Improving a nanobody against an HPF/RaiA family ribosome-associated protein, one mutation at a time

The target is a ribosome-associated protein of the HPF/RaiA family from Actinomycetes, and the chain used here may be only one domain of it: MSGTEIGPTGTLEERLRLGVGFAAADRLRVLGALSALAPHLSGWEHDQVDLEVSLKDTGGTDQKVTLQAWLAGRAHLVATSHERDLDHALADVRKDLIRQIEGERSRREPRERRKTRKRTT
The binder is a nanobody, a single antibody domain of 115 residues, and it starts as: QVQLVESGGGLVQAGGSLRLSCAASGFTVSDKSAAWYRQAPGKEREWVAAIMGASGSIKYADSVKGRFTISRDNAKNTVYLQMNSLKPEDTAVYYCYVYDDDYYWGQGTQVTVSA

Modelled complex:
Amino acid sequence: MSGTEIGPTGTLEERLRLGVGFAAADRLRVLGALSALAPHLSGWEHDQVDLEVSLKDTGGTDQKVTLQAWLAGRAHLVATSHERDLDHALADVRKDLIRQIEGERSRREPRERRKTRKRTT
Amino acid sequence: QVQLVESGGGLVQAGGSLRLSCAASGFTVSDKSAAWYRQAPGKEREWVAAIMGASGSIKYADSVKGRFTISRDNAKNTVYLQMNSLKPEDTAVYYCYVYDDDYYWGQGTQVTVSA
């Protein structure tokens, strides 16, 4: 693959950051697992896209992969997966983010947080 | 236990400035995605300014570019919105948003810009 490749693959490669839980050595694996996302970014210029993938509780019972996106004109998009197999978890968040990108072009606010409240008397 | 609390809103004349603060408790804001949203009466809540997680990349809505500045102060565990050259169109309730394992919203602070 040449460094002069255009379009969506270039945006993903240039704008994806590895967050907490991923090491620099994971970059090629993560880019490979997220590669199908690239065509869905074609509606934005490179500087209009920011992506971050993170991994919490690696190998534990609460393991969670999170893929976050800021796309110009869109709300903060978040996809998560608790799949224990990392490649499956990356595929899950990729598919979920694609669905969000294609589902509502003008969404301007993130989902509301899930409520966790003390039991009321 | 996890909370975001906004402050710094108020009434200001057009051309004036305000600094909004969003203090977090129960988690840290460092390396987290954070944003300010606003909602005017009868309108949908809209994104104003954001910082992307670990990268720290900053983006602004076109309507506030050059006038507003988002920042975070990790030592104070606080996200800020400095608002300069305010216009009547900026009148809204401003909400702090932080993503840390879940979506967190503050209760909002009113900003009113008089002509």

Every structure and every outcome below is a model's prediction; none was measured in an experiment. Residues are numbered by simple position along each chain, not by an antibody numbering scheme.

The site on the target is mostly strand surface. At its centre is W70, a broad aromatic residue, with V78 and H76 nearby. Around these lie charged and polar residues: D47, D50 and E52 are acidic, R15, R17, K56 and K64 are basic, and Q68 is polar but uncharged. A binder therefore has to cover a greasy centre and also satisfy a mixed rim.

In the starting model, the nanobody's A35, W47, A50, M52 and Y97 all rest against the target's W70. Binder Y99 covers H76 and V78, binder S33 hydrogen-bonds to Q68, and binder D101 forms a salt bridge with K64. In each round below, one mutation is made in the current reference and compared with it. A variant predicted to be better becomes the new reference; otherwise the reference stays.

Round 1 is Y103→K, in CDR3. Note on Y103→K: predicted binding goes up, by a clear margin, and the variant becomes the reference. The old tyrosine lies against the target's V78 and R111. The new lysine keeps the contact with V78, gives up R111, and hydrogen-bonds to the backbone of H76. That added polar contact may be what makes the exchange worthwhile, since the lysine's chain can still cover V78.

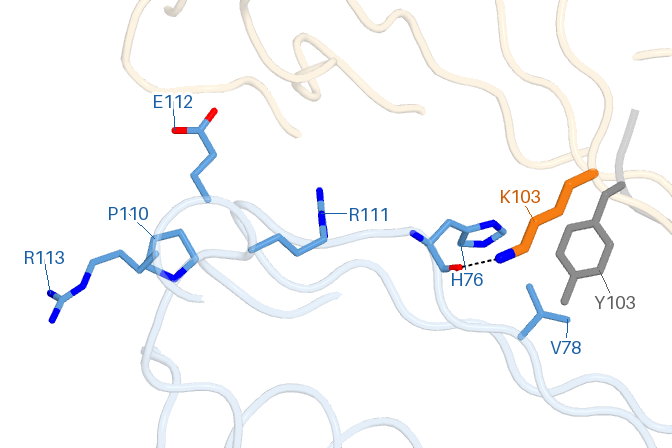
Close-up of Y103→K, with the old side chain in gray, the new one in orange, and the target's H76, V78, P110, R111, E112 and R113 in blue. Only one of the repeated predictions is pictured each time, with dashes for its possible hydrogen bonds; the description keeps to bonds found in a majority of the models.

Round 2 is M52→W, in CDR2. The M52→W variant is predicted to lose affinity for the target, so the reference stays. Binder M52 sits over W70 and touches D50, L51, E52, Q68 and A69. Tryptophan keeps nearly all of these contacts, missing only L51. The losses are next door: A54 and S55 no longer make backbone hydrogen bonds to the target's E52, and S55 leaves R17. The larger side chain may be disturbing a loop that already fits well.

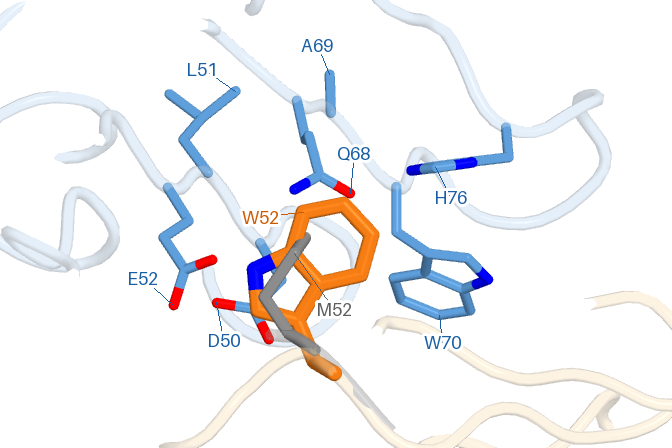
Close-up of M52→W, with the target's D50, L51, E52, Q68, A69, W70 and H76.

Round 3 is K59→M, at the end of CDR2. In this binder, K59→M boosts predicted binding clearly, and it is carried forward. The lysine touches the target's D50 and hydrogen-bonds to the backbone of D47, but its positive charge is close to that of R15. Methionine gives up the hydrogen bond and packs against Q48, V49, D50 and W70, while binder W47 gains contact with A72. A long, uncharged side chain probably suits this spot because it covers more surface and avoids the clash of charge with R15.

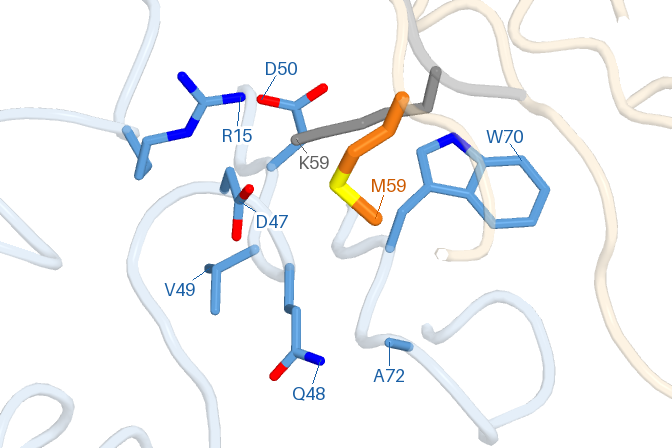
Close-up of K59→M, with the target's R15, D47, Q48, V49, D50, W70 and A72.

Round 4 is S55→K, in CDR2. Bearing the S55→K substitution, the binder is predicted to bind the target far less strongly, and the reference is kept. Serine is small, rests on the target's R17, and makes a backbone hydrogen bond to E52. With lysine, only a faint contact with R17 remains, and the backbone hydrogen bonds to E52 from both position 55 and A54 are gone. Placing a positive charge beside the arginine is a likely reason.

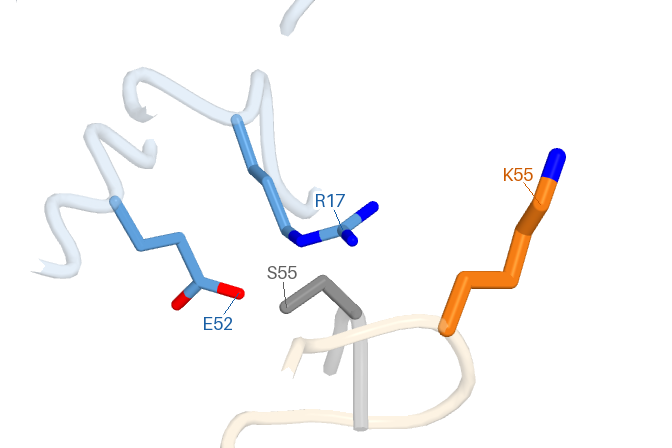
Close-up of S55→K, with the target's R17 and E52.

Round 5 is S33→V, in CDR1. Note on S33→V: predicted binding goes down, and by a lot, so the reference is unchanged. Serine hydrogen-bonds to the target's Q68. Valine is similar in size but its side chain cannot hydrogen-bond; it leans on W70 and H76 instead. Binder M52 also loses its contacts with L51, Q68 and A69. The new greasy contacts seem not to repay the cost of leaving polar Q68 without its partner.

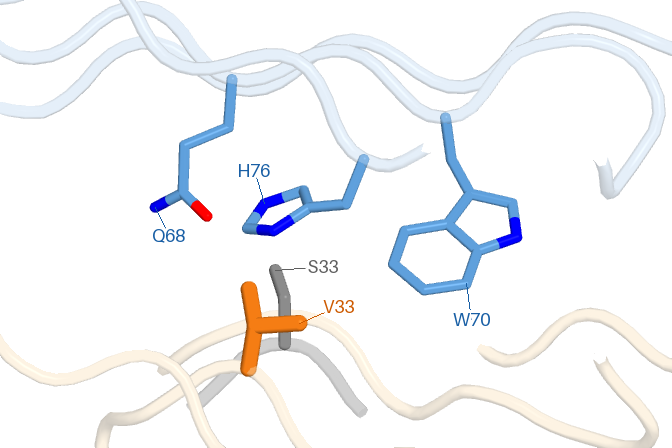
Close-up of S33→V, with the target's Q68, W70 and H76.

Round 6 is Y97→V, in CDR3. The Y97→V variant is predicted to lose a great deal of affinity for the target, and the reference stays. The tyrosine does two jobs: its ring packs against W70 and H76, and it hydrogen-bonds to H76. Valine has neither the ring nor the hydroxyl group, and the model cannot place this variant on the target with any certainty. Losing both kinds of contact at once is the probable cause.

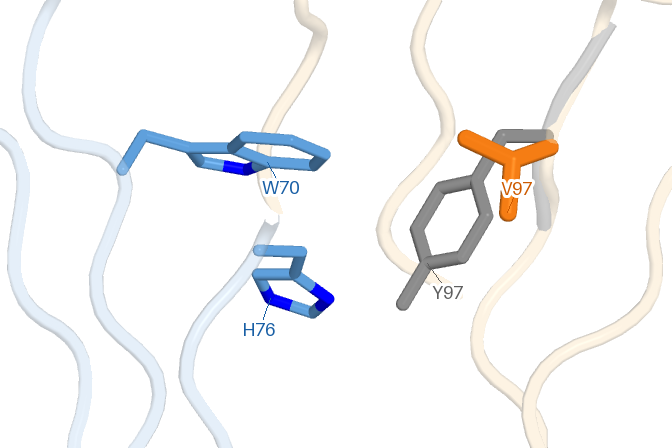
Close-up of Y97→V, with the variant laid onto the earlier design's pose and the target's W70 and H76 drawn.

Round 7 is M59→G, which returns to the methionine brought in at round 3. In this binder, M59→G reduces predicted binding sharply, and the mutation is dropped. The methionine touches the target's Q48, V49, D50 and W70. Glycine has no side chain to reach them, and only a marginal contact with D50 is left. The simplest reading is that the patch is left uncovered.

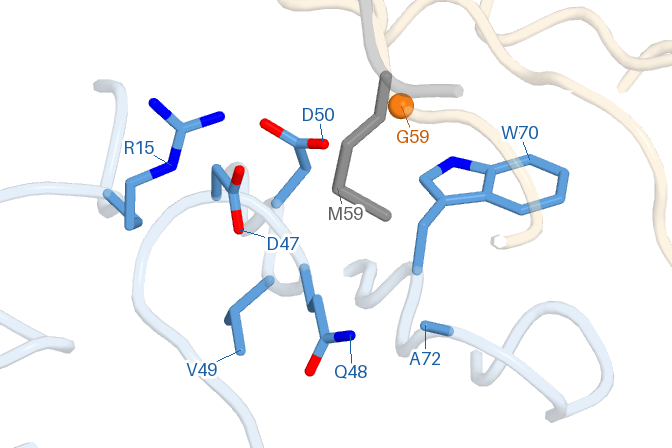
Close-up of M59→G, with the target's R15, D47, Q48, V49, D50, W70 and A72.

Round 8 is S57→A, in CDR2. Bearing the S57→A substitution, the binder is predicted to bind the target with about the same strength, so the reference is kept. Serine hydrogen-bonds to the target's D50; alanine cannot, and simply rests against the same residue. That hydrogen bond appears to contribute little overall, at least in this setting.

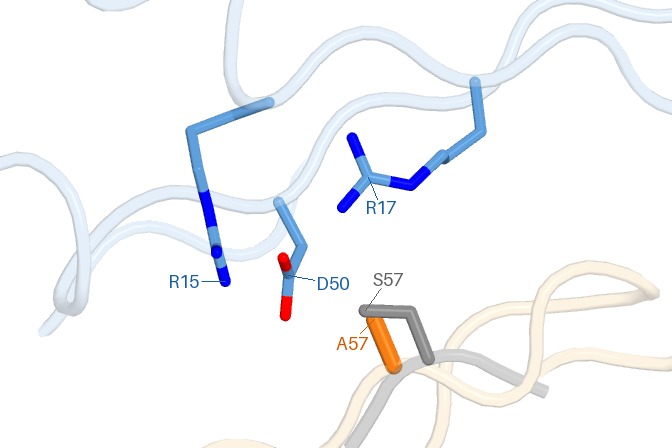
Close-up of S57→A, with the target's R15, R17 and D50.

Round 9 is A50→V, at the start of CDR2. Note on A50→V: predicted binding goes up clearly, and the variant becomes the reference. Both side chains sit against the target's W70, and valine offers that ring a little more apolar surface. Around it, binder W47 gains a hydrogen bond to the backbone of R74 and binder S57 gains contact with R17, while M52 gives up A69. The slightly fuller contact with W70 may be what helps, though the neighbours' changes could matter as much.

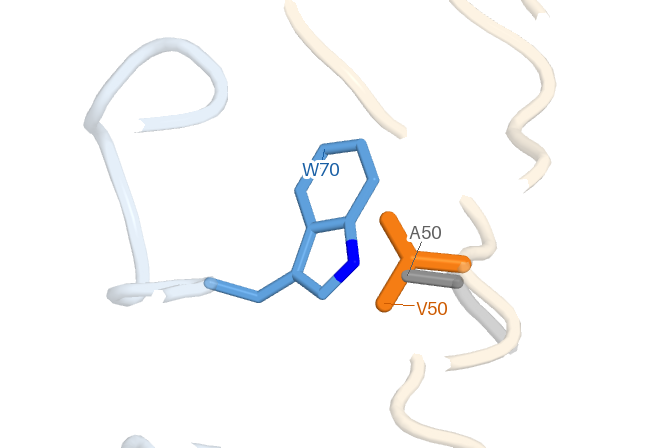
Close-up of A50→V, with the target's W70.

Round 10 is V50→L, one step larger at the same position. The V50→L variant is predicted to lose much of its affinity for the target, so valine stays. Leucine still packs on the target's W70, but binder W47 loses its hydrogen bond to the backbone of R74. Leucine may simply be too large for the space here. The listed contacts change so little that they only partly account for so large a drop.

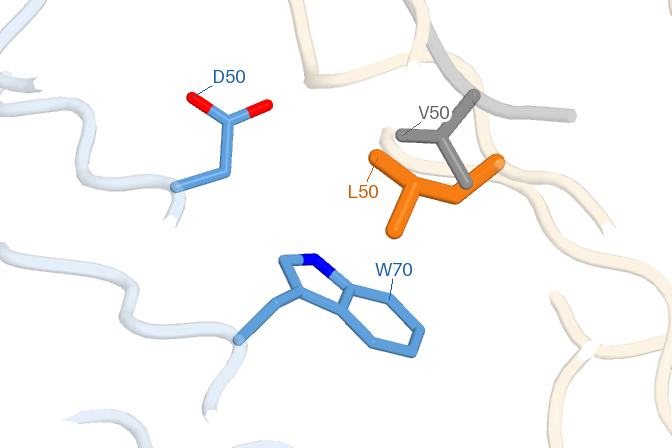
Close-up of V50→L, with the target's D50 and W70.

Round 11 is M59→V. In this binder, M59→V strongly reduces predicted binding, and the reference is unchanged. Valine is apolar like methionine, but shorter. It keeps only a slight contact with the target's D50 and loses Q48, V49 and W70, and binder A54 loses its backbone hydrogen bond to E52. Being greasy is evidently not enough at this position; length seems to be needed too.

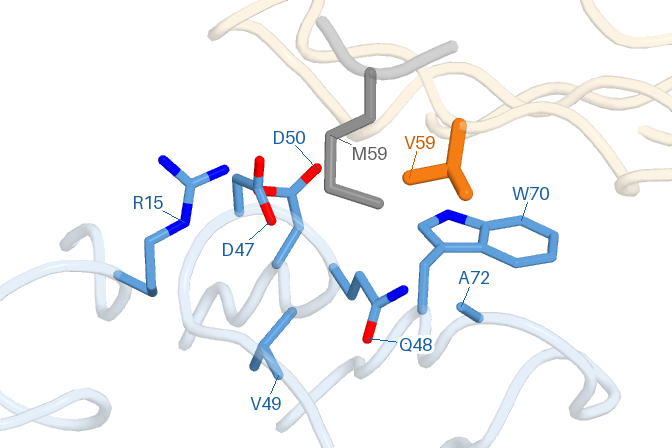
Close-up of M59→V, with the target's R15, D47, Q48, V49, D50, W70 and A72.

Round 12 is D101→E, in CDR3. Bearing the D101→E substitution, the binder is predicted to bind the target with roughly unchanged strength, and the reference stays. In the reference, D101 forms salt bridges with the target's K56 and K64, and glutamate, with the same charge, forms both as well. Elsewhere, binder M52 regains A69, while S57 leaves R17 and binder K65 loses a salt bridge with D47. Keeping the negative charge is the likely reason so little changes.

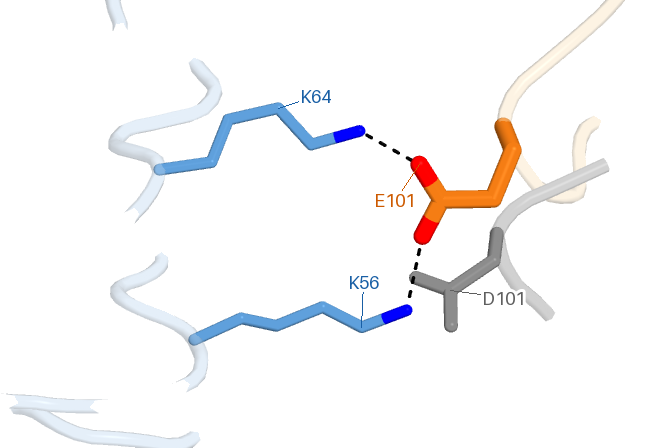
Close-up of D101→E, with the target's K56 and K64.

Round 13 is S57→D. Note on S57→D: predicted binding stays about where it was, and serine is retained. In the reference, S57 hydrogen-bonds to the target's R17 and D50. Aspartate forms a salt bridge with R17 but brings its negative charge close to that of D50, and binder K65 loses its salt bridge with D47. The attraction and the repulsion may roughly cancel.

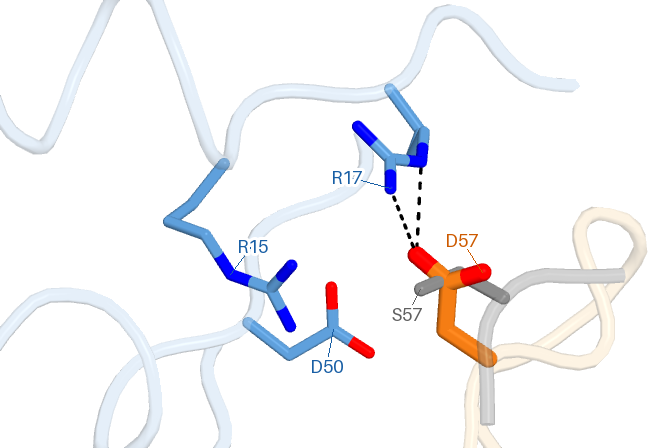
Close-up of S57→D, with the target's R15, R17 and D50.

Round 14 is Y99→Q, in CDR3. The Y99→Q variant is predicted to lose affinity for the target by a wide margin, and the reference is kept. Tyrosine covers the target's Q68, H76 and V78. Glutamine still touches H76 and V78 but not Q68, and binder S33 gains a contact with W70. Glutamine has no aromatic ring, which probably makes its cover of this patch poorer even where contacts survive.

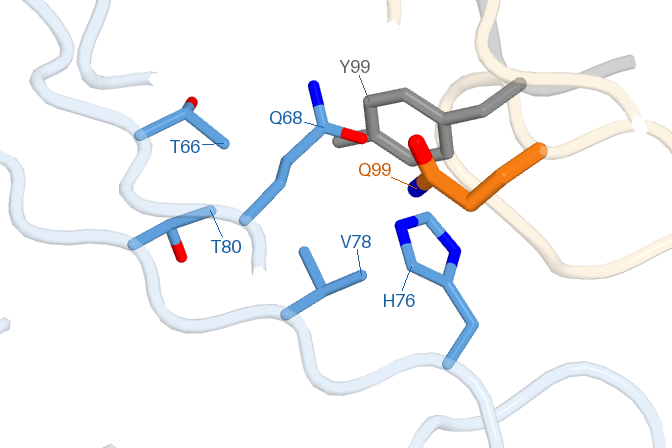
Close-up of Y99→Q, with the target's T66, Q68, H76, V78 and T80.

Round 15 is Y99→T. In this binder, Y99→T greatly reduces predicted binding, so tyrosine stays. Threonine is much smaller than tyrosine and has no ring to lay over Q68, H76 and V78. The model finds no reliable placement for this variant, so its individual contacts cannot be read. The loss of aromatic surface is again the likely explanation.

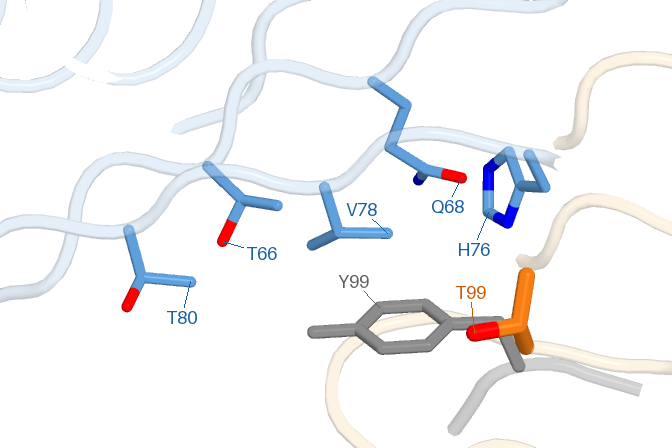
Close-up of Y99→T, with the target's T66, Q68, H76, V78 and T80.

Round 16 is Y99→N. Bearing the Y99→N substitution, the binder is predicted to bind the target far less strongly, and the reference is unchanged. Asparagine is small and polar, a poor substitute for a ring beside V78 and H76. Here too the predicted complex is too uncertain to give usable contacts, so the reason rests on the side chain's character alone.

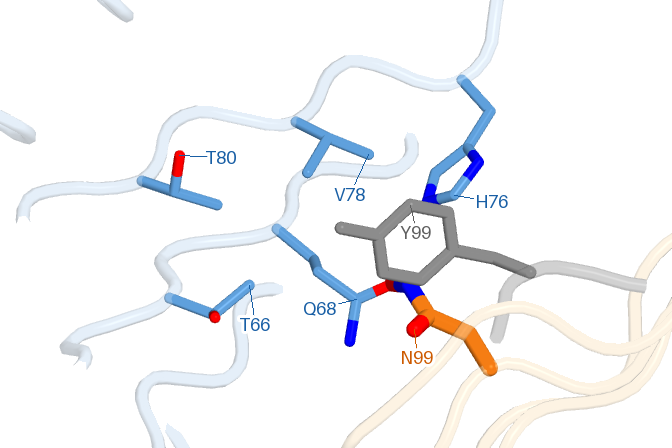
Close-up of Y99→N, with the target's T66, Q68, H76, V78 and T80.

Round 17 is M59→K, which restores the starting residue at this position, now alongside K103 and V50. Note on M59→K: predicted binding goes down, and by a large amount, so methionine is kept. Lysine forms a salt bridge with the target's D50, yet it again sits near the like charge of R15 and loses the contacts with Q48, V49 and W70. Nearby, S55 loses a hydrogen bond to E52, S57 leaves R17, and K65 loses its salt bridge with D47. One salt bridge apparently does not pay for the lost packing and the charge conflict.

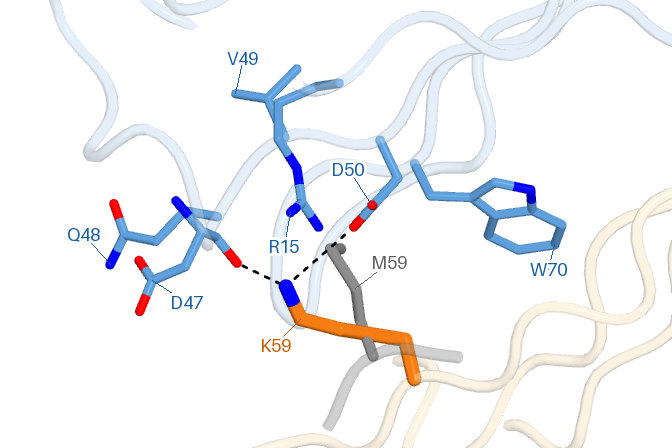
Close-up of M59→K, with the target's R15, D47, Q48, V49, D50 and W70.

The best design overall is the reference set in round 9. It carries Y103→K, K59→M and A50→V, and is predicted to bind far more strongly than the starting nanobody: QVQLVESGGGLVQAGGSLRLSCAASGFTVSDKSAAWYRQAPGKEREWVAVIMGASGSIMYADSVKGRFTISRDNAKNTVYLQMNSLKPEDTAVYYCYVYDDDKYWGQGTQVTVSA

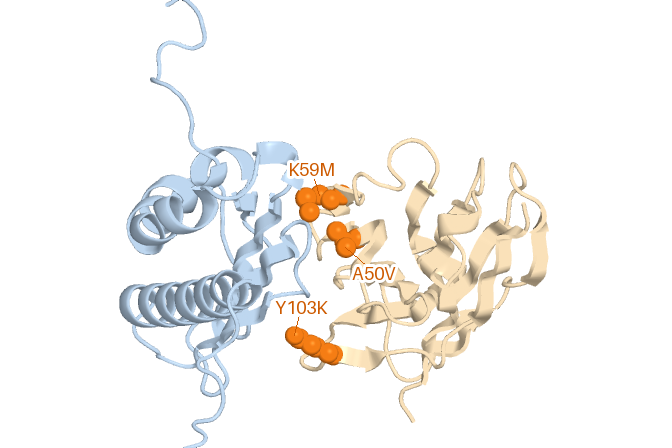
The whole final complex, with the target in pale blue, the binder in pale orange, and the side chains that differ from the start shown as orange spheres.

What does this target want from a binder? The predictions favor a nanobody that covers W70 closely and meets the polar rim with matching groups. At position 50, a small branched apolar residue does best: valine beats alanine, and leucine goes too far. At position 52, methionine is preferred to tryptophan. At position 59, the side chain should be long and uncharged. Glycine and valine leave the patch bare, and lysine fares poorly beside R15 even when it can pair with D50.

In CDR3, the two tyrosines look essential. Y97 serves W70 and H76, and valine cannot replace it. Y99 covers Q68, H76 and V78, and glutamine, threonine and asparagine all fail there. Position 101 wants a negative charge facing K56 and K64, and aspartate and glutamate serve about equally. Lysine at 103 is favored over tyrosine, plausibly for its bond to the backbone of H76.

On the polar side, S33 should keep its hydrogen bond to Q68, and S55 should stay small, because a lysine there faces R17. Position 57 is tolerant: serine, alanine and aspartate come out about level. The things to avoid are positive charge near R15 or R17, apolar replacements that abandon Q68, and extra bulk in the parts of CDR2 that already fit against W70.